# Fitting a helical minibinder to a viral SWIM-type domain

A tryptophan on one helix of the target offers its broad, flat ring to an approaching binder, close to a loop rich in cysteine and glycine. The target is a viral SWIM-type domain-containing protein, and the binder is a three-helix miniprotein of 75 residues. Every structure and outcome described here is a computed prediction, not a laboratory measurement.

Target sequence: MSWNWYVNRDTIKIKVEERSWEQPEEVYNEDVDNYEETDNNVTKYDIECKVEINGKEIKHYTKLSAFLREFVNKSVVSNYADWYGESYKDTGIKYIAITKSWHYNLTDFYPFTCSCGVAGCSSIWDGIHVKWRKNSIEWRIKDKRDGYEKILDKMFYSFDREQYEQEVLTAYQTLYKLVEKNPENESAWIVEEFKSKI

Starting binder: SEREKESIIRKVERMRAEALRAIERVGGRDPERLEDLERMVFNLDSAIALIRRAGVDHARKVLRHITPLFREVMQ

This is the structural model for those sequences.
């Protein structure tokens, strides 16, 4: 029987629920290069993804697709080409140098965004560094810029790997069932993207 | 539709190109301005990557949210 070093694992829960709302129908107007509201209302369906860490809900919009992408890749380093697509290689931009100059890890995990899902739009500019170990998954936050101090109580988390993976899989399964019931759910594209990978 | 999503991508790509040109003009002369522009490019790259994977409804949402942010930064 080996000696147990006391290790406090953090816990994570990921809850996925359907939500609906009414909004004006939108039509693209080429003259102003933007969408405009019509007089017609439509009912929209999406999901709400809520994360609890150590029993405490993170009061911030959470992007489920970020968890799924990170789970599928399980990689310490994301591929710039996959993230930006091949079209950005053709622009002649010094993109990597700019990114490194900011120390932004564009390939890092960005689960906390505004509702549009764009990394950085909620002033959380650095991603979470995720390390996949044999029995644990670590989250490290290196930059104290605005955002993380308001939603996370620590700069380092160590989760039990099996428990973490099961929460992500359960969240996907919940989304899958919601989309099966209502194919008009705006998160249906997430099911399509990941069903062959999970 | 596919045509609609392609139009959205081209719009965001034009914003990105404009921001990169602004970065080249500013260089090291205004570090706070440079940081704002580099952050905008990061936002636009994240937006394009998301739009390529998402359905058209979400792509519309992205364009609606990023356009005013872009215009504010470019002032």
């Amino acid at each position: 029987m080996s000696w147990n070093w006391y290790v406090n694992r953090d816990t994570i829960k990921i809850k996925v629920e359907e939500r609906s709302w009414e909004q004006p129908e939108e039509v693209y107007n080429e003259d102003v290069d933007n969408y405009e509201e019509t007089d017609n209302n439509v009912t929209k369906y999406d999901i709400e993804c809520k994360v609890e860490i150590n029993g405490k809900e993170i009061k911030h919009y959470t992007k489920l697709s970020a968890f799924l992408r990170e789970f599928v890749n399980k990689s310490v380093v994301s591929n710039y080409a996959d993230w930006y697509g091949e079209s950005y290689k053709d622009t002649g931009i010094k993109y990597i140098a700019i990114t490194k100059s900011w120390h932004y890890n564009l390939t890092d995990f960005y689960p906390f965004t505004c509702s549009c899902g764009v990394a950085g739009c909620s002033s959380i500019w650095d991603g979470i560094h995720v390390k996949w170990r044999k029995n644990s998954i670590e989250w490290r936050i290196k930059d104290k810029r605005d955002g993380y101090e308001k939603i996370l109580d620590k700069m380092f988390y160590s989760f039990d790997r099996e428990q973490y993976e099961q929460e992500v899989l359960t969240a996907y399964q919940t989304l899958y069932k919601l989309v099966e019931k209502n194919p008009e759910n705006e998160s249906a594209w997430i099911v399509e993207e990941f069903k062959s990978k999970i | 539709s596919e045509r609609e999503k392609e139009s959205i991508i081209r719009k965001v790509e034009r914003m990105r190109a404009e921001a990169l040109r602004a970065i080249e003009r500013v260089g090291g002369r205004d570090p706070e301005r440079l940081e704002d522009l580099e952050r905008m490019v990061f936002n636009l790259d994240s937006a394009i990557a998301l739009i390529r994977r998402a359905g058209v409804d979400h792509a519309r949402k992205v364009l609606r949210h990023i356009t005013p942010l872009f215009r504010e930064v470019m002032q």

That tryptophan is the target's Trp189, and at the outset the binder's Leu50, Arg53 and Ala54 lie against it. Binder helices 2 and 3 meet the target loop around Cys116 and Ala119, while helix 1 reaches a target strand at Asp33 and Tyr35. Each mutant is made from, and compared with, the best binder so far, which we call the working design.

## 1. Ile48Met

With Ile48Met, affinity for the target will probably stay put. Position 48 lies on helix 2, but neither isoleucine nor the more flexible methionine keeps a lasting contact with the target.

On helix 1, Glu4 gains packing against the target's Tyr28 and Tyr35, and Ser7 gains a hydrogen bond to the target's Asp33. These additions bring no clear predicted benefit, so the starting sequence remains the working design.

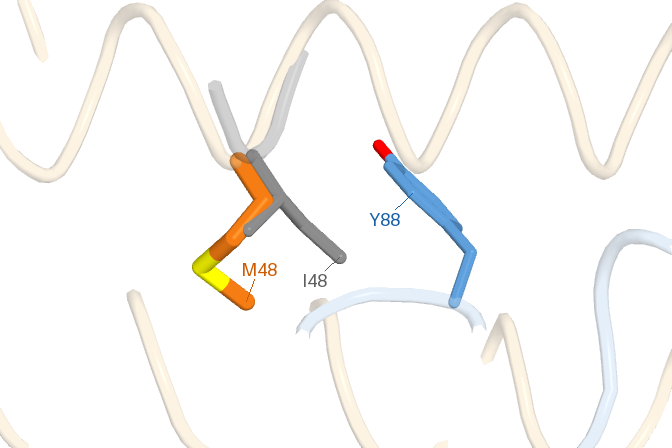
Ile48Met is shown with the target's Tyr88, with the old side chain in gray, the new one in orange and the target residue in blue. Throughout, dashed lines are the polar contacts of just the one model drawn; the discussion ignores those that don't recur across predictions.

## 2. Glu35Ile, Ala54Trp and Gly55Leu

The Glu35Ile, Ala54Trp and Gly55Leu mutant's engagement with the target likely fades sharply. No reliable model of the complex emerges, so we can reason only from the old contacts.

Glu35, on helix 2, forms a salt bridge with the target's Arg145, which isoleucine cannot do. In the loop after that helix, Ala54 rests on the target's Trp189 and Gly55 just grazes it. Bulky replacements may crowd the ring or strain the turn, although no single mutation can be blamed. None is kept.

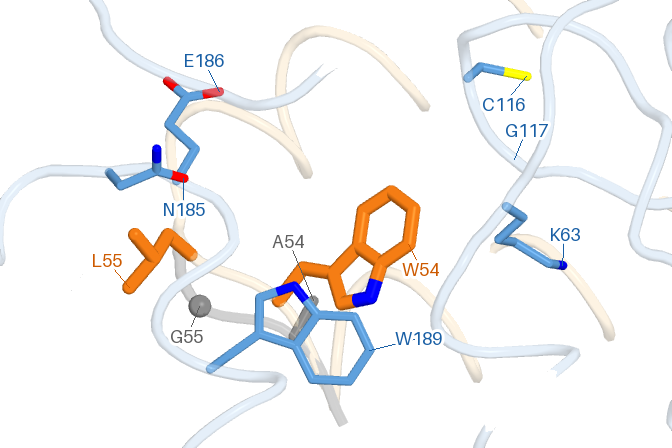
Ala54Trp and Gly55Leu appear with the target's Asn185, Glu186 and Trp189.

## 3. Leu20Gly, Ser46Met and His65Glu

If you make Leu20Gly, Ser46Met and His65Glu in this binder, predicted binding goes down steeply. The mutant cannot be placed on the target with confidence and is dropped.

In the working design, Ser46 on helix 2 sits against the target's Ala119, and His65 on helix 3 against the target's Cys116. Methionine needs more room than serine, and glutamate replaces a ring with a negative charge. Leu20 has no persistent target contact, but glycine could destabilize helix 1. Any of these effects may contribute.

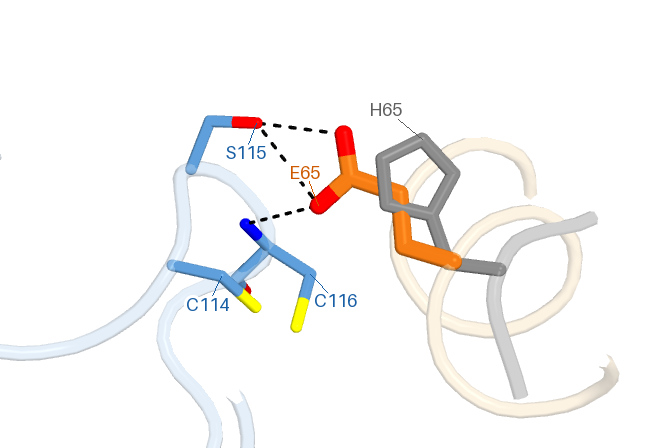
His65Glu is drawn with the target's Cys114, Ser115 and Cys116.

## 4. Arg39Ala, Met40Thr and Phe42Lys

Predicted affinity for Arg39Ala, Met40Thr and Phe42Lys: severely compromised. These helix 2 mutations leave no trustworthy bound structure, and the working design stands.

Before mutation, Phe42 nestles among the target's Leu106, Tyr110, Ala119 and Trp125. Arg39 leans on the same tryptophan, while Met40 has no regular partner on the target. Putting a charged lysine into this hydrophobic patch while shortening its neighbor is plausibly costly, but the effects cannot be separated.

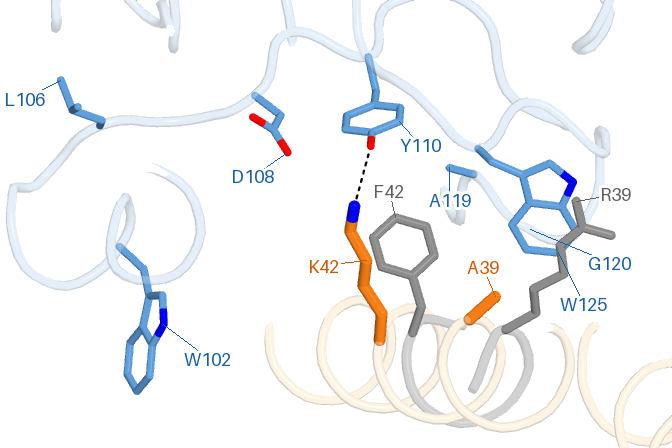
Phe42Lys and Arg39Ala are shown with the target's Leu106, Tyr110, Ala119 and Trp125.

## 5. Leu50Ala, Ala54Asn and Lys61Gln

With Leu50Ala, Ala54Asn and Lys61Gln, affinity for the target will probably decrease greatly. The binder's position becomes uncertain, and the mutant is set aside.

Leu50, on helix 2, ordinarily covers the target's Gly117 and Trp189, and Ala54 shares that ring. Lys61, on helix 3, lies along the target's Cys116. One reasonable reading is that a smaller residue at 50 and a polar one at 54 strip nonpolar cover from the tryptophan, though the change at 61 may matter too.

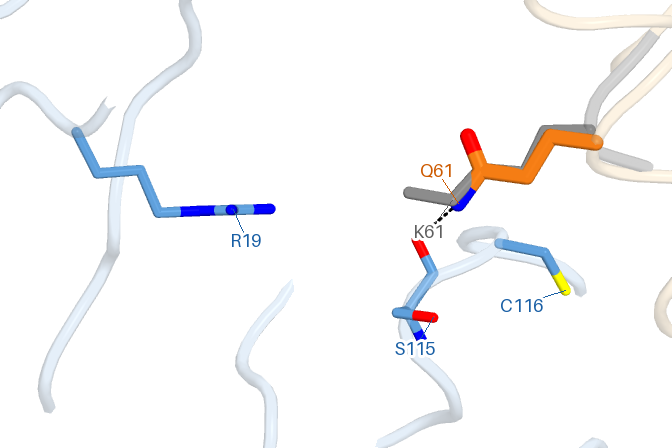
Lys61Gln appears with the target's Arg19, Ser115 and Cys116.

## 6. Ser7Glu, Val41Ile and Arg60Asn

For the Ser7Glu, Val41Ile and Arg60Asn mutant, engagement with the target likely fades. Arg60 on helix 3 packs against the target's Tyr35, and the shorter asparagine loses this contact. Position 7 on helix 1 holds no steady contact either way, and Ile41 on helix 2 only brushes the target's Tyr80.

The binder also shifts, and its Glu4 loses a hydrogen bond to the target's Tyr35. A looser hold on that tyrosine may explain the decline. We keep the working design.

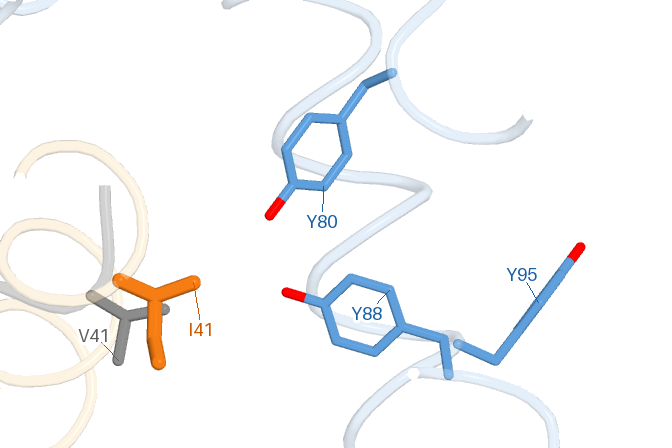
Val41Ile is drawn with the target's Tyr80, Tyr88 and Tyr95.

## 7. Lys11Phe, Leu44Phe and Ala49Ile

If you make Lys11Phe, Leu44Phe and Ala49Ile, binding is expected to stay about the same. On helix 1, replacing Lys11 removes its packing and salt bridge with the target's Asp33. On helix 2, Ile49 newly reaches the target's Trp83 and Tyr84, while position 44 stays out of steady contact.

Among other adjustments, the binder's Arg3 pairs with the target's Glu30, and Ala47 leaves the target's Val118. Gains and losses may simply cancel, and the mutations are not carried forward.

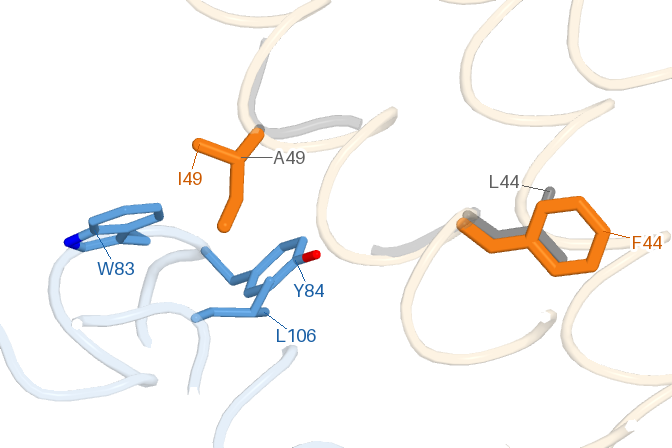
Ala49Ile and Leu44Phe are shown with the target's Trp83, Tyr84 and Leu106.

## 8. Glu35Arg, Val56Ile and Pro68Ala

Predicted affinity for Glu35Arg, Val56Ile and Pro68Ala: improved. This mutant becomes the working design.

The contacts do not explain the gain. None of the new side chains touches the target consistently, and the salt bridge from position 35 to the target's Arg145 disappears. Elsewhere, Leu20 meets the target's Tyr95 and Val62 leaves the target's Val118. Positions 56 and 68 belong to helix 3, and since proline interrupts helical hydrogen bonding, alanine might steady that helix. No mutant tests this alone.

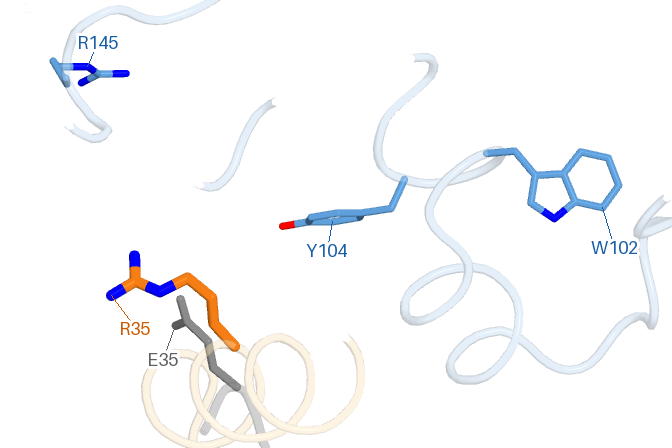
Glu35Arg appears with the target's Trp102, Tyr104 and Arg145.

## 9. Glu4Gln, Ala49Gly and Gly55Asn

Given Glu4Gln, Ala49Gly and Gly55Asn, affinity for the target will probably decrease. In the current working design, Glu4 lies against the target's Tyr28 and Tyr35 and hydrogen bonds to the latter, while Ala49 touches the target's Trp83. All of this is lost, although Asn55 settles onto the target's Trp189.

The binder moves as well. Its Phe42 trades the target's Trp125 for Tyr80 and Trp83, and its Asp57 loses a salt bridge to the target's Lys44. The new contacts apparently fail to repay the old, and the mutant is discarded.

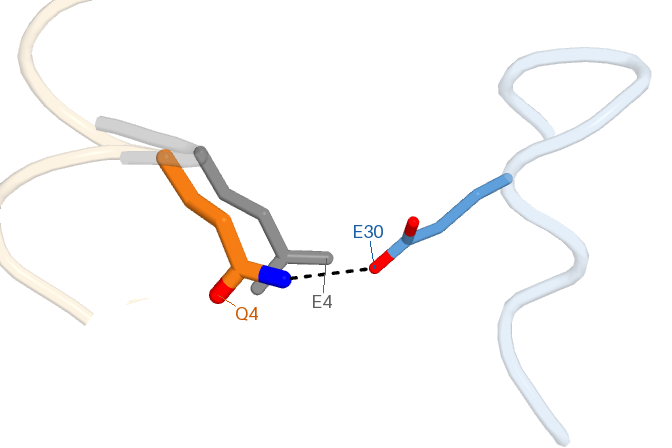
Glu4Gln is shown with the target's Glu30, with the old binder superimposed on the new pose.

## 10. Leu50Tyr

The Leu50Tyr mutant's engagement with the target likely intensifies. Leucine here contacts the target's Gly117, Val118 and Trp189. Tyrosine keeps the glycine and tryptophan, gives up the valine and reaches the target's Lys63. A flat ring with a polar tip plausibly suits a surface made of backbone, an aromatic ring and a lysine.

The binder's His58 also changes partners, leaving the target's Cys116 for Asp46, Glu186 and Trp189, and Asn43 loses its hydrogen bond to the backbone of the target's Ala119. Because the mutation comes alone, we can credit it with the predicted gain. Tyr50 enters the working design.

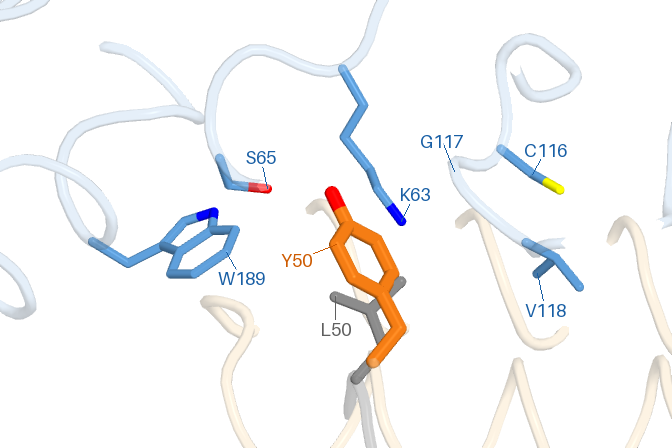
Leu50Tyr is drawn with the target's Lys63, Gly117, Val118 and Trp189.

## 11. Arg3Glu, Ile9Leu and Ser46Glu

If you make Arg3Glu, Ile9Leu and Ser46Glu, predicted binding goes up. Positions 3 and 9, on helix 1, have no lasting target contact before or after. At 46, serine simply rests on the target's Ala119, whereas glutamate forms a salt bridge with the target's Arg69 and both packs against and hydrogen bonds to its Tyr84.

The binder repositions, so that Arg39 pairs with the target's Asp126 and Asn43 bonds to the backbone of the target's Gly120, while Phe42 leaves the target's Ala119 and Trp125. Glu46 is the most visible candidate for the gain, but this mutant does not isolate it. All three mutations are retained.

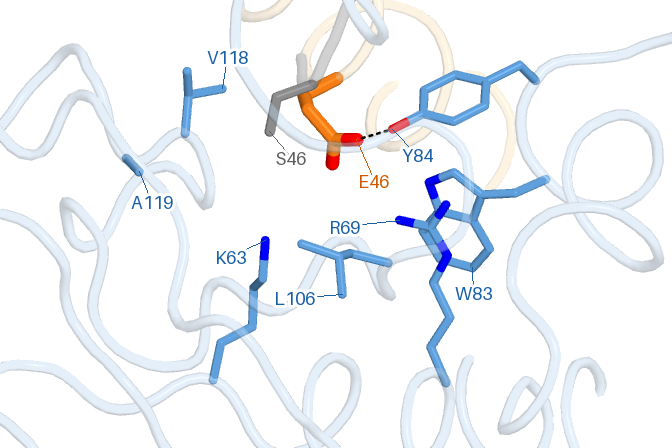
Ser46Glu appears with the target's Arg69, Tyr84 and Ala119.

## 12. Glu46Ile

Predicted affinity for Glu46Ile: compromised. Isoleucine still lies against the target's Tyr84, but it can form neither the hydrogen bond to that residue nor the salt bridge to the target's Arg69. The binder's Ala49 also loses touch with the target's Trp83, while Phe42 gains the target's Tyr80.

This single mutation suggests that the carboxylate supplies something packing alone cannot. Glu46 stays.

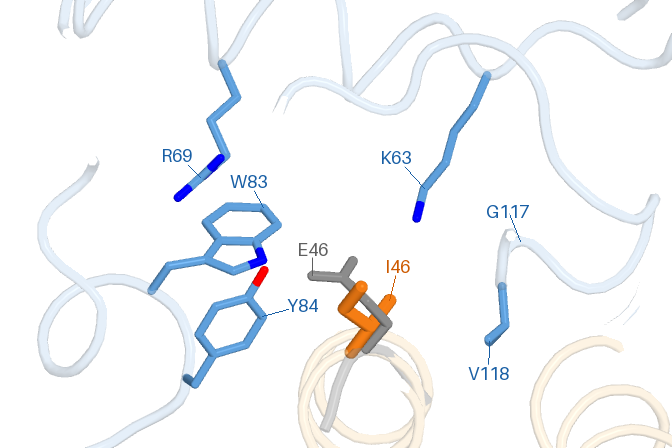
Glu46Ile is shown with the target's Arg69, Trp83 and Tyr84.

## 13. Tyr50Trp

With Tyr50Trp, affinity for the target will probably decrease a great deal. In the working design, Tyr50 now sits against the target's Cys116, Gly117 and Trp189. Tryptophan keeps the latter two and swaps the cysteine for the target's Lys63, while the binder's His58 moves from the target's Glu186 back to Cys116.

Such modest changes do not account for so large a predicted loss. The larger double ring may fit awkwardly, or the tyrosine hydroxyl may be missed. The working design keeps tyrosine.

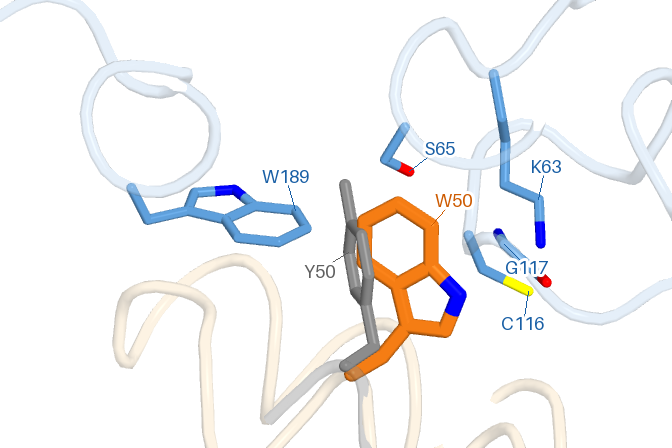
Tyr50Trp is drawn with the target's Lys63, Cys116, Gly117 and Trp189.

## 14. Tyr50Ser

The Tyr50Ser mutant's engagement with the target likely fades drastically. No dependable bound arrangement is found, and the mutation is rejected.

Serine has a hydroxyl but lacks the ring that spans the target's Cys116, Gly117 and Trp189. Taken with leucine and tryptophan, this implies that position 50 needs substantial bulk of a particular shape. The alanine in mutant 5 fits that view, though it is not tested alone.

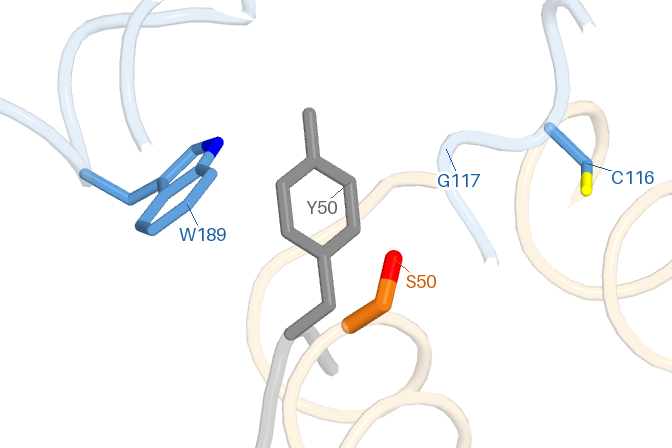
Tyr50Ser appears with the target's Cys116, Gly117 and Trp189.

## 15. His65Gln

If you make His65Gln in this binder, computed binding goes down sharply. From helix 3, histidine contacts the target's Cys114, Cys116 and Cys121, of which glutamine retains only Cys116.

Both side chains are polar and similar in length, so the flat, rigid imidazole ring may be what suits this cysteine cluster. The result with glutamate in mutant 3 is consistent with that inference. His65 remains in place.

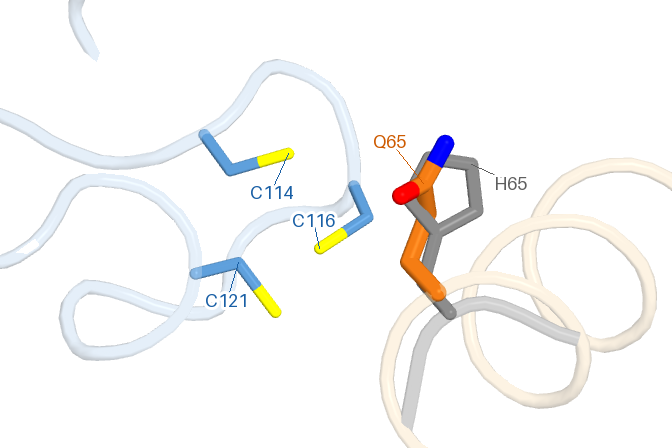
His65Gln is shown with the target's Cys114, Cys116 and Cys121.

## 16. Phe42Ala, Asp45Pro and His58Phe

Predicted affinity for Phe42Ala, Asp45Pro and His58Phe: heavily compromised. The mutant has no convincing placement on the target and is not adopted.

In the working design, Phe42, Asp45 and His58 touch the target's Tyr110, Tyr84 and Glu186, respectively. Alanine removes an aromatic ring, proline may kink helix 2, and phenylalanine would set a nonpolar group beside a carboxylate. Their individual shares of the loss are unknown.

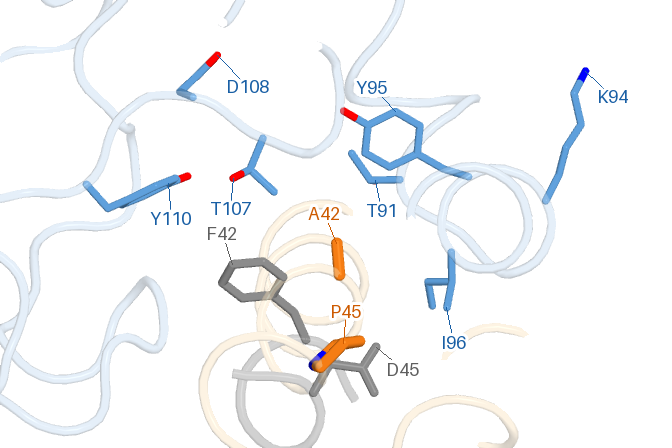
Phe42Ala and Asp45Pro are drawn with the target's Tyr95, Asp108 and Tyr110.

## What this target asks of a binder

The best design overall is mutant 11, which is predicted to bind far better than the start and has a confidently modelled interface. It carries Arg3Glu, Ile9Leu, Glu35Arg, Ser46Glu, Leu50Tyr, Val56Ile and Pro68Ala.

Final binder: SEEEKESILRKVERMRAEALRAIERVGGRDPERLRDLERMVFNLDEAIAYIRRAGIDHARKVLRHITALFREVMQ

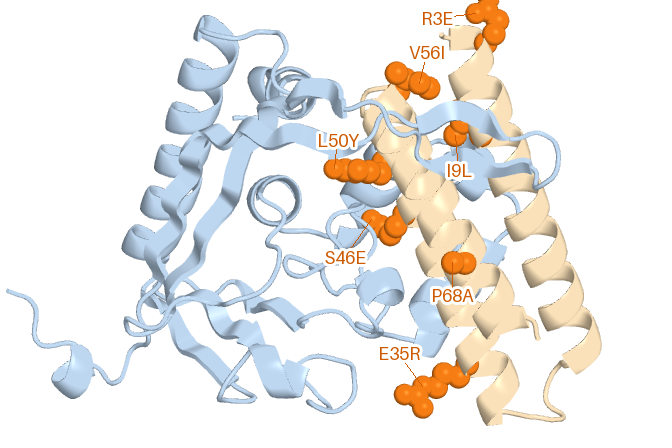
The whole final complex is shown with the target in pale blue, the binder in pale orange and the side chains that differ from the start as orange spheres.

Single mutations give the clearest lessons. The predictions favor tyrosine at binder position 50, against the target's Gly117 and Trp189. They favor glutamate at 46, facing the target's Arg69 and Tyr84, and histidine at 65, against the cysteine cluster.

Evidence from combined mutations is less direct. It supports an aromatic residue at binder position 42, by the target's Tyr110, and keeping Glu4 and Arg60 on the target's Tyr35. The final model also shows complementary charges around the site: the binder's Arg35 and Arg39 pair with the target's Asp146, and the binder's Arg53, Asp57 and Arg64 pair with the target's Glu193, Lys44 and Glu26, respectively. None of these pairs is tested alone.

The predictions disfavor a tiny or oversized side chain at 50, a purely hydrophobic one at 46 and loss of the ring at 65. More tentatively, they argue against bulky residues in the loop at 54 and 55, and against introducing glycine or proline into the binder's helices.